# Edits to a minibinder against a Haloarcula HMA domain-containing protein

The target is an HMA domain-containing protein from Haloarcula.

Target sequence: MSSEITVEGVTTAEVSELKRAVRGNTGVDIVEANAETVELVGEQEGLRELDRTLWVRELAANQYGQPSLASVDRSVRTQLRKAV

Starting binder sequence: MSEALAEVVAEIARRAGMSREASERVGRRVAREFNVSESVLQGLELVARLFGAPEGEVDEHVRRLTRFVRRMSDEDFETLVRIMAMVQEARAQ

Structure prediction before any mutation:
Amino acid sequence: MSSEITVEGVTTAEVSELKRAVRGNTGVDIVEANAETVELVGEQEGLRELDRTLWVRELAANQYGQPSLASVDRSVRTQLRKAV
Amino acid sequence: MSEALAEVVAEIARRAGMSREASERVGRRVAREFNVSESVLQGLELVARLFGAPEGEVDEHVRRLTRFVRRMSDEDFETLVRIMAMVQEARAQ
């Protein structure tokens, strides 16, 4: 069953980073994006895989000195986990 | 086995920049609070490898850890997340 998730409060840079992460995950699509929101559609398995992908990216960003990217991944993950 | 868990968590913490004493302390705390599956322990070992990776190998270790966590049960993944949250909290102190 597919779910639609709206992620709010994102910057243009955050949208670009999310698009990059979603391209590596074949089970989730971006169906709408603007300056402050992104809509994601996917089955629960795809959304869980995206959540886990973002978790790993957050760890790497924090470890290797890119905390602004880690903050993006954490914010998106928080909103994804609410929709499950 | 709690001793293996304490050791891998301490290693992750050390690679994250914590002192030897603080790393050992958080490792012992995790080992007291969690009983983990072999899957969680393997995930933690991959986190340690990521945290110790040479700069040119970081992307490969990100991919390896990502593939592994995608296959974990929900319960095991949540345990891994909670353990890493404890490490990050300890680092912030």

All structures and effects described here are unverified predictions, computed rather than measured.

1. The binder's edits are T to V at position 66 and Q to M at position 88. T66 packs against target T53, while Q88 only grazes target L59 and N62. The pair likely leaves complex formation unaffected and is not kept. V66 reaches target V56 as well as T53, and M88 makes no lasting contact. Valine suits a nonpolar neighbor, but the added packing brings no evident gain here.

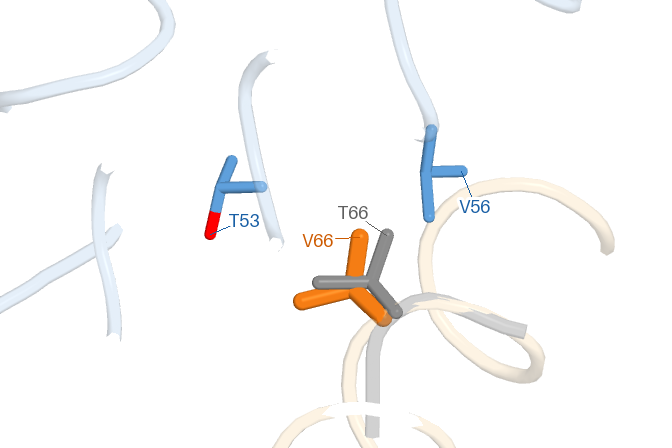
T to V at binder position 66 beside target T53 and V56, with the old side chain in gray, the new one in orange and target residues in blue. The close-ups each come from a single predicted structure, whose polar contacts are dashed; the discussion ignores those that don't recur across predictions.

2. The edits are E to R at position 60, H to R at position 61 and R to A at position 82. None of the original residues has a lasting contact with the target. The interface is plausibly as stable as before, and the edits are set aside. The replacements also stay clear of the target, which may explain why the changes in charge matter little.

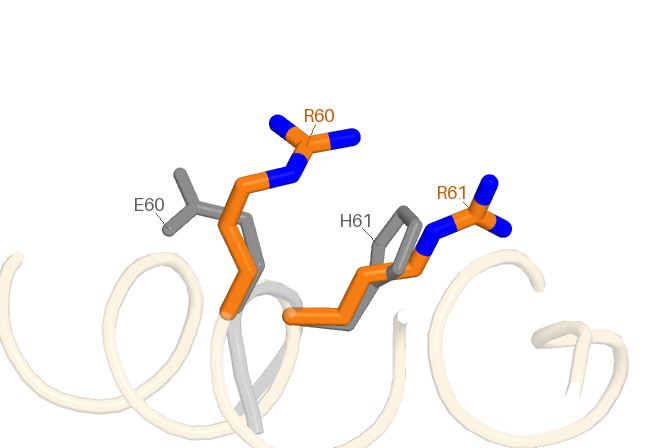
E to R at binder position 60 and H to R at position 61, with no target residue near enough to draw.

3. This design has A to S at position 16, L to R at position 65 and E to M at position 78. A16 brushes target Q63, L65 packs against target V56, and E78 forms a salt bridge with target R81. Predicted binding is lower, so the starting design stands. S16 still brushes Q63, but R65 and M78 lose their partners. Either loss could be responsible, and new packing elsewhere on target V56, A60 and Y64 apparently does not compensate.

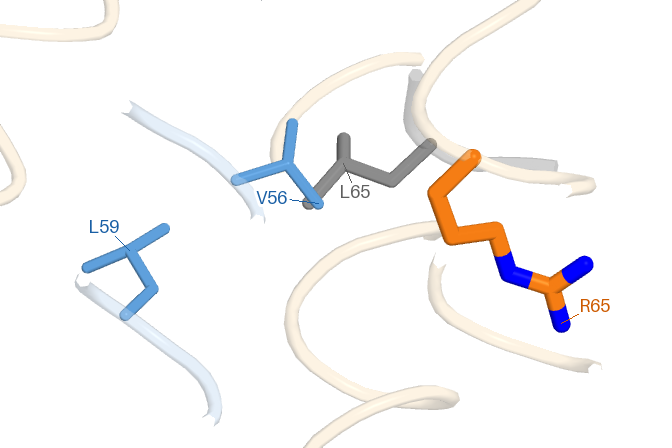
L to R at binder position 65, with target V56 and L59.

4. The edits are V to M at position 58 and F to W at position 77. V58 rests on target Y64, and F77 on target R52 and W55. These edits likely leave complex formation unchanged and are dropped. Both larger side chains keep the same partners, suggesting room for extra bulk. Elsewhere, binder V69 stops packing on target R52, and hydrogen bonds from binder F51 to target Y64 and binder R70 to target G24 disappear.

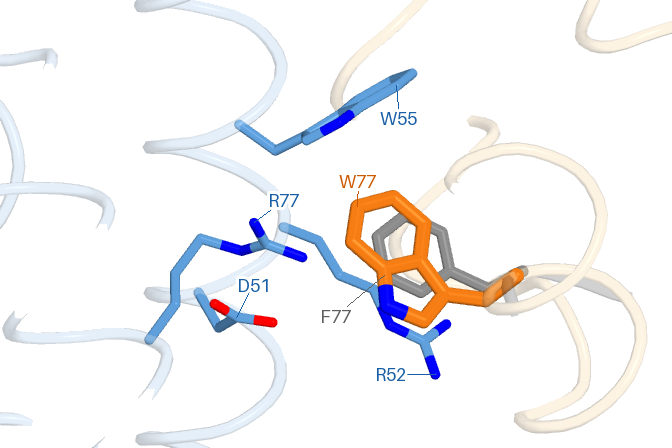
F to W at binder position 77, with target D51, R52, W55 and R77.

5. This design has A to H at position 53, L to Q at position 65 and L to E at position 80. A53 makes a backbone hydrogen bond to target Y64, while L65 and L80 pack on target V56 and W55, respectively. The interface is plausibly about as stable, and nothing is carried forward. All these contacts survive, although binder R70 loses its bond to target G24. Uncharged glutamine can apparently lie against V56 much as leucine does.

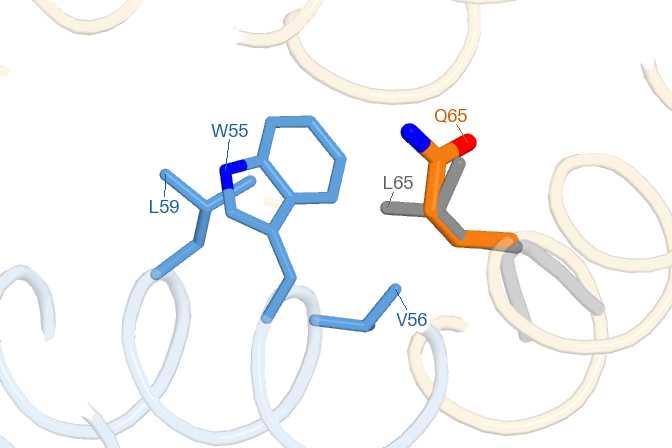
L to Q at binder position 65, with target W55, V56 and L59.

6. The edits are L to V at position 65, which contacts target V56, and F to Q at position 77, which contacts target R52 and W55. Predicted binding is steady, and the starting design is retained. V65 keeps V56, while Q77 keeps R52 but leaves W55. New packing of binder L50 on target A60 and binder V69 on target V56 may offset the missing aromatic ring.

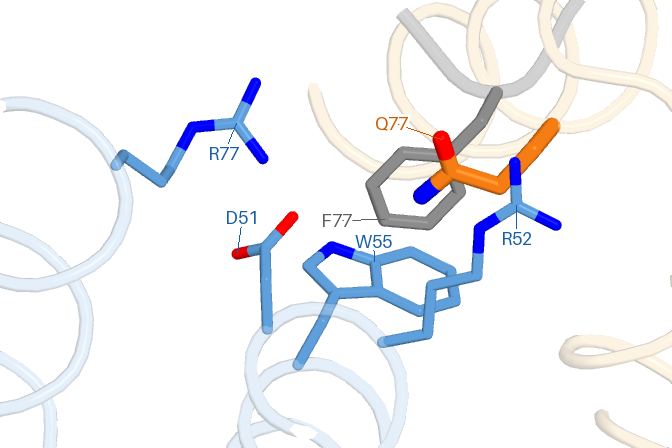
F to Q at binder position 77, with target D51, R52, W55 and R77.

7. This design has A to E at position 53, L to K at position 65 and R to I at position 91. A53 bonds through the backbone to target Y64, L65 packs on target V56, and R91 grazes target N62 and Q63. The combination likely disfavors complex formation and is discarded. E53 keeps its bond, but K65 and I91 make no lasting contact. Binder F51 loses its bond to Y64, while new packing appears on target R57, A60 and Y64. Together with design 3, this suggests that a positive charge at position 65 suits nonpolar V56 poorly, though neither design isolates it.

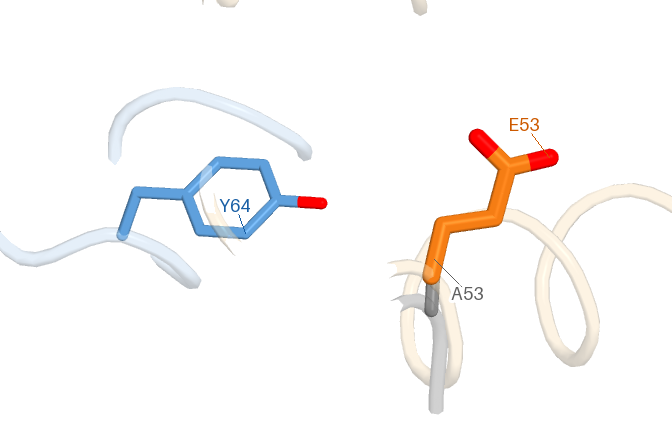
A to E at binder position 53, with target Y64.

8. The edits are R to N at position 15, V to A at position 26 and T to V at position 66. R15 makes a backbone hydrogen bond to target Q63, V26 has no lasting target contact, and T66 packs on target T53. The interface is plausibly as stable as before, so the edits are not kept. A26 stays out of contact, and V66 again adds target V56. N15 preserves the bond to Q63, which apparently does not need arginine's length or charge.

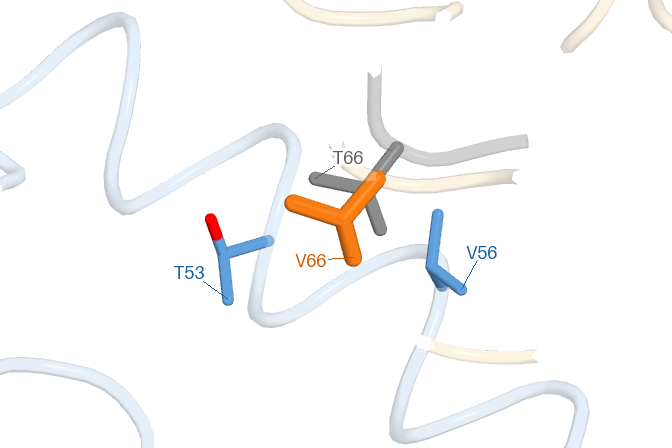
T to V at binder position 66, with target T53 and V56.

9. This design has L to Y at position 50, V to I at position 62 and L to E at position 80. L50 has a backbone hydrogen bond to target Y64, V62 lightly touches target V56 and A60, and L80 packs on target W55. Binding is predicted to be lower, and the starting design remains. I62 and E80 behave like their predecessors. Y50 packs on target L59, A60 and Y64 and bonds to the backbone of A60 instead of to Y64. Its binder neighbor F51 loses its packing on L59 and its bonds to target Q63 and Y64, so the bulky ring may displace F51.

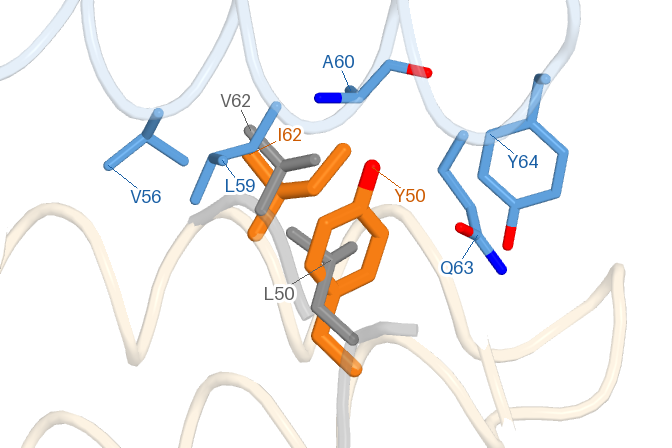
L to Y at binder position 50 and V to I at position 62, with target V56, L59, A60, Q63 and Y64.

10. The edits are A to L at position 53, which bonds through the backbone to target Y64, and T to V at position 66, which packs on target T53. They likely have little effect on complex formation and are set aside. Binder V66 and V69 both gain contact with target V56. L53 keeps the bond to Y64, as expected of an interaction that does not use the binder's side chain.

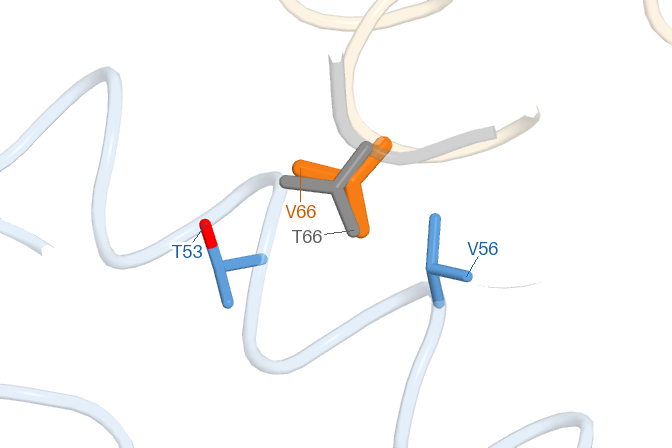
T to V at binder position 66, with target T53 and V56.

11. This design has F to Y at position 51, A to S at position 53 and V to F at position 69. F51 packs on target L59 and Q63 and makes backbone hydrogen bonds to Q63 and Y64. A53 also bonds to Y64, and V69 both packs on and bonds to target R52. The interface is plausibly less stable, and the edits are dropped. S53 keeps its bond, while Y51 loses only the bond to Y64. F69 still bonds to R52 but packs on target W55 and V56 instead. The added hydroxyl or the larger side chain at position 69 may disturb the fit, but the contacts do not settle this.

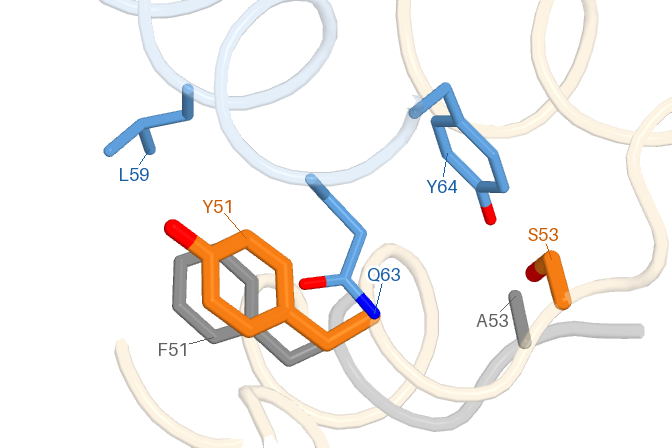
F to Y at binder position 51 and A to S at position 53, with target L59, Q63 and Y64.

12. The edits are V to N at position 62, F to Q at position 77 and Q to N at position 88. V62 grazes target V56 and A60, F77 packs on target R52 and W55, and Q88 grazes target L59 and N62. Predicted binding is far lower, and the starting design stays. No reliable bound arrangement emerges, so new contacts cannot be assigned. Q77 is tolerated in design 6, which points to the other edits or the combination. Asparagine is polar and a poor helix former, and could unsettle the binder helices carrying positions 62 and 88.

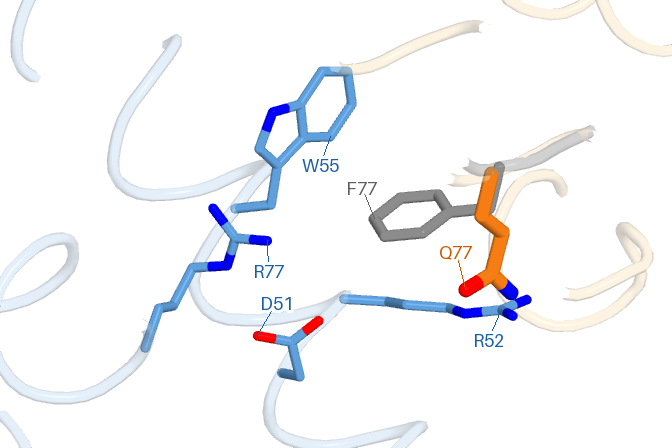
F to Q at binder position 77, overlaid on the earlier design's pose, with target D51, R52, W55 and R77.

13. This design has M to L at position 18, V to E at position 81 and Q to M at position 88. M18 has no lasting target contact, V81 packs on target W55, and Q88 brushes target L59 and N62. The set likely leaves complex formation unaffected and is not kept. Contacts at positions 18 and 88 are unchanged. E81 still lies on W55 and adds salt bridges to target R77 and R81, a complementary pairing that yields no clear gain in this combination.

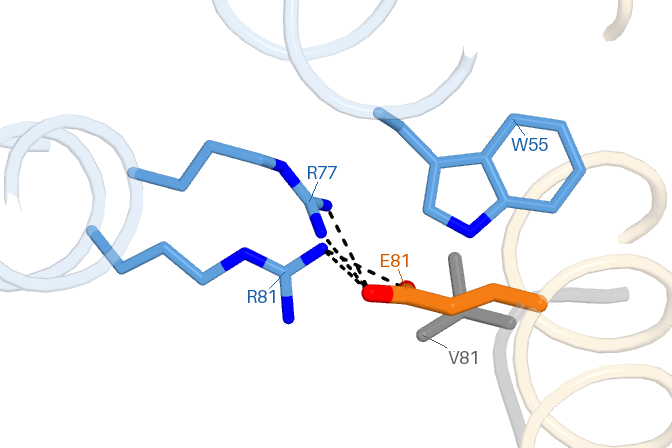
V to E at binder position 81, with target W55, R77 and R81.

14. The edits are R to N at position 15, R to K at position 70 and V to E at position 81. R15 bonds to target Q63, and V81 packs on target W55. R70 packs on target E49 and hydrogen bonds to target T53 and the backbone of G24. The interface is plausibly more stable, and this becomes the best design so far. N15 keeps its bond, and E81 again joins W55 packing with salt bridges to target R77 and R81. K70 stays on E49 but bonds to target N25. Since N15 and E81 each appear earlier without a gain, the lysine or the combination may be responsible.

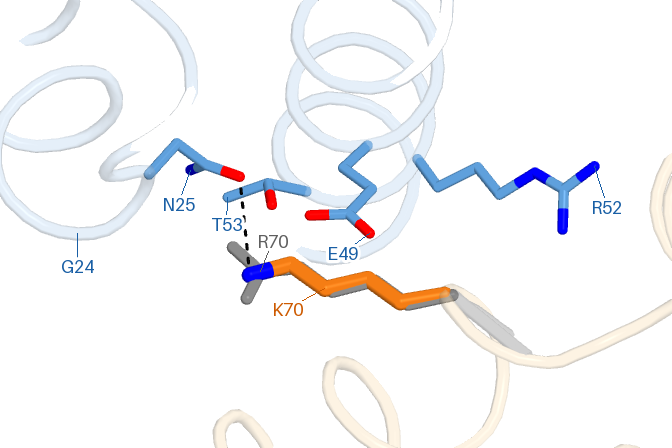
R to K at binder position 70, with target G24, N25, E49, R52 and T53.

15. Design 14 receives L to S at position 50, K to R at position 70 and D to E at position 74. L50 bonds through the backbone to target Y64, K70 contacts target N25 and E49, and D74 forms salt bridges with target R48 and R52. Predicted binding is lower, so design 14 stands. S50 keeps its bond, and R70 trades N25 for target G24 while adding a salt bridge to E49. E74 pairs only with R48, suggesting that the shorter aspartate fits the arginine pair better. Binder A53 also loses its bond to Y64, and binder V69 its packing on R52, so the cause may be shared.

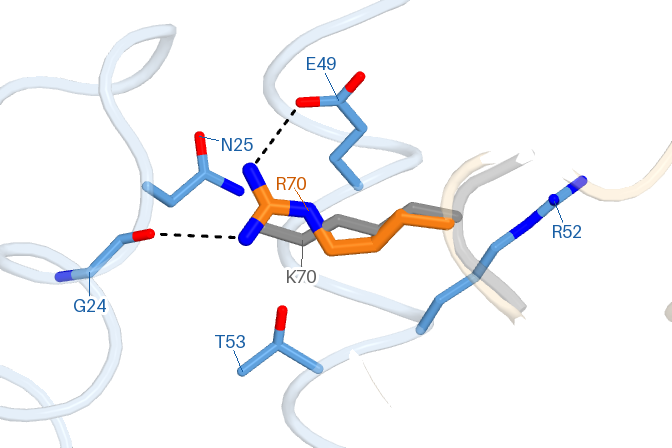
K to R at binder position 70, with target G24, N25, E49, R52 and T53.

16. Design 14 receives L to S at position 80, which packs on target W55, and E to R at position 89, which has no lasting target contact. The pair likely favors complex formation and gives the new best design so far. S80 only brushes W55, and R89 stays out of contact. Binder M84 gains packing on target L59, while binder V69 loses packing on target R52 and binder E81 nears the like-charged target D51. A smaller residue at position 80 may let the helix settle differently, but the contacts do not clearly explain the gain.

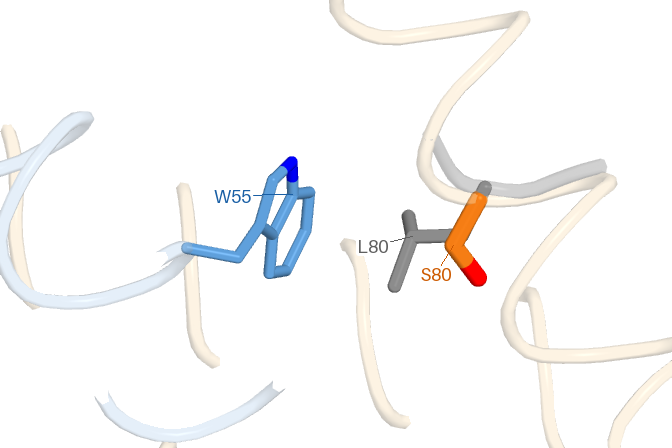
L to S at binder position 80, with target W55.

17. Design 16 receives S to A at position 80 and E to Q at position 81. S80 brushes target W55, while E81 packs on it, pairs with target R77 and R81, and sits near target D51. The interface is plausibly less stable, and design 16 is retained. A80 still brushes W55 and Q81 still packs on it, but the salt bridges are gone. Their loss probably outweighs both the relief of repulsion from D51 and the contacts gained by binder V69 with target R52 and binder M72 with target R48.

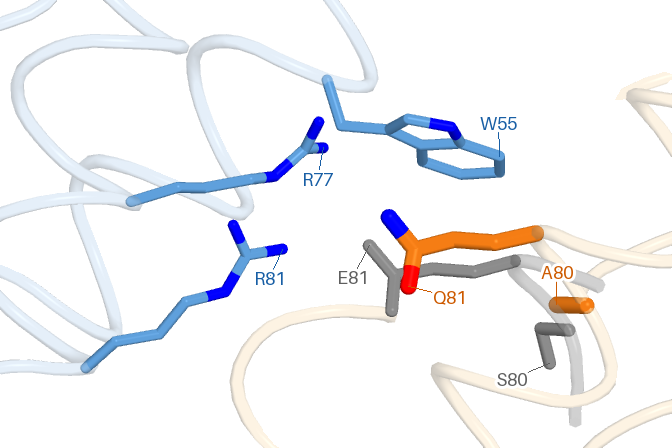
S to A at binder position 80 and E to Q at position 81, with target W55, R77 and R81.

18. Design 16 receives M to S at position 1, V to A at position 58 and T to V at position 66. M1 has no lasting target contact, V58 packs on target Y64, and T66 on target T53. Predicted binding is higher, and all three edits are kept. S1 stays out of contact, A58 keeps Y64, and V66 adds target V56. Binder L50 and E55 gain packing on target A60 and Y64, respectively, while binder F51 loses its bond to Y64. V66 gives no gain in earlier designs, so the smaller A58 or the combination may allow a closer fit.

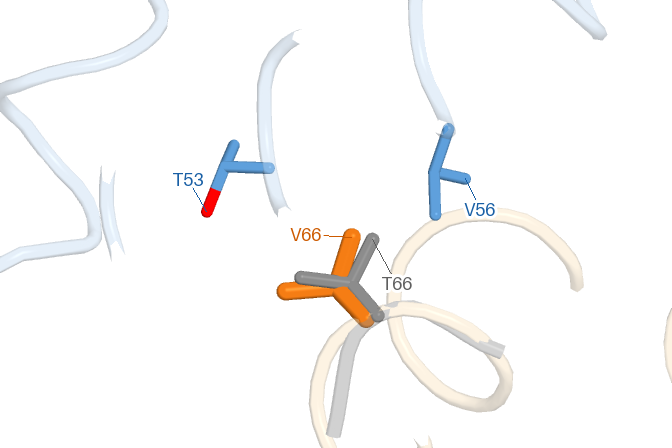
T to V at binder position 66, with target T53 and V56.

Design 18 is the best overall, with a confidently modelled interface and predicted binding far better than that of the starting design. It carries the edits of designs 14, 16 and 18.

Final binder sequence: SSEALAEVVAEIARNAGMSREASERVGRRVAREFNVSESVLQGLELVARLFGAPEGEADEHVRRLVRFVKRMSDEDFETSERIMAMVQRARAQ

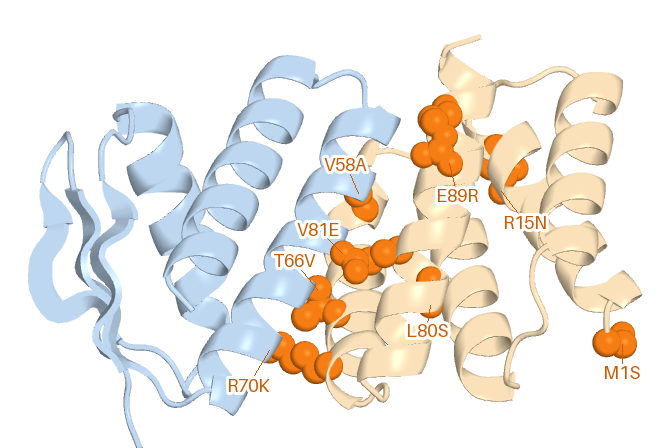
The final complex, with the target in pale blue, the binder in pale orange and side chains that differ from the start as orange spheres.

The predictions favor a binder that covers the target's nonpolar surface at W55, V56, L59, A60 and Y64 with mostly hydrophobic side chains. Binder F77 and M84 lie on W55, V62, L65 and V66 on V56, and L50 and F51 on the stretch from L59 to Y64. Small residues suffice at positions 58 and 80. Backbone hydrogen bonds from binder positions 15 and 53 to target Q63 and Y64 persist with varied side chains.

Around this surface, the predictions favor acidic residues facing the target's arginines: binder D74 for R48 and R52, and binder E81 for R77 and R81. Binder K70 suits the site formed by target G24, N25 and E49.

Changes to avoid, on the evidence of combined edits, are a positive charge at binder position 65, larger side chains at positions 50, 51 and 69, lengthening D74 and neutralizing E81. The largest predicted loss comes with asparagine at positions 62 and 88 alongside glutamine at position 77.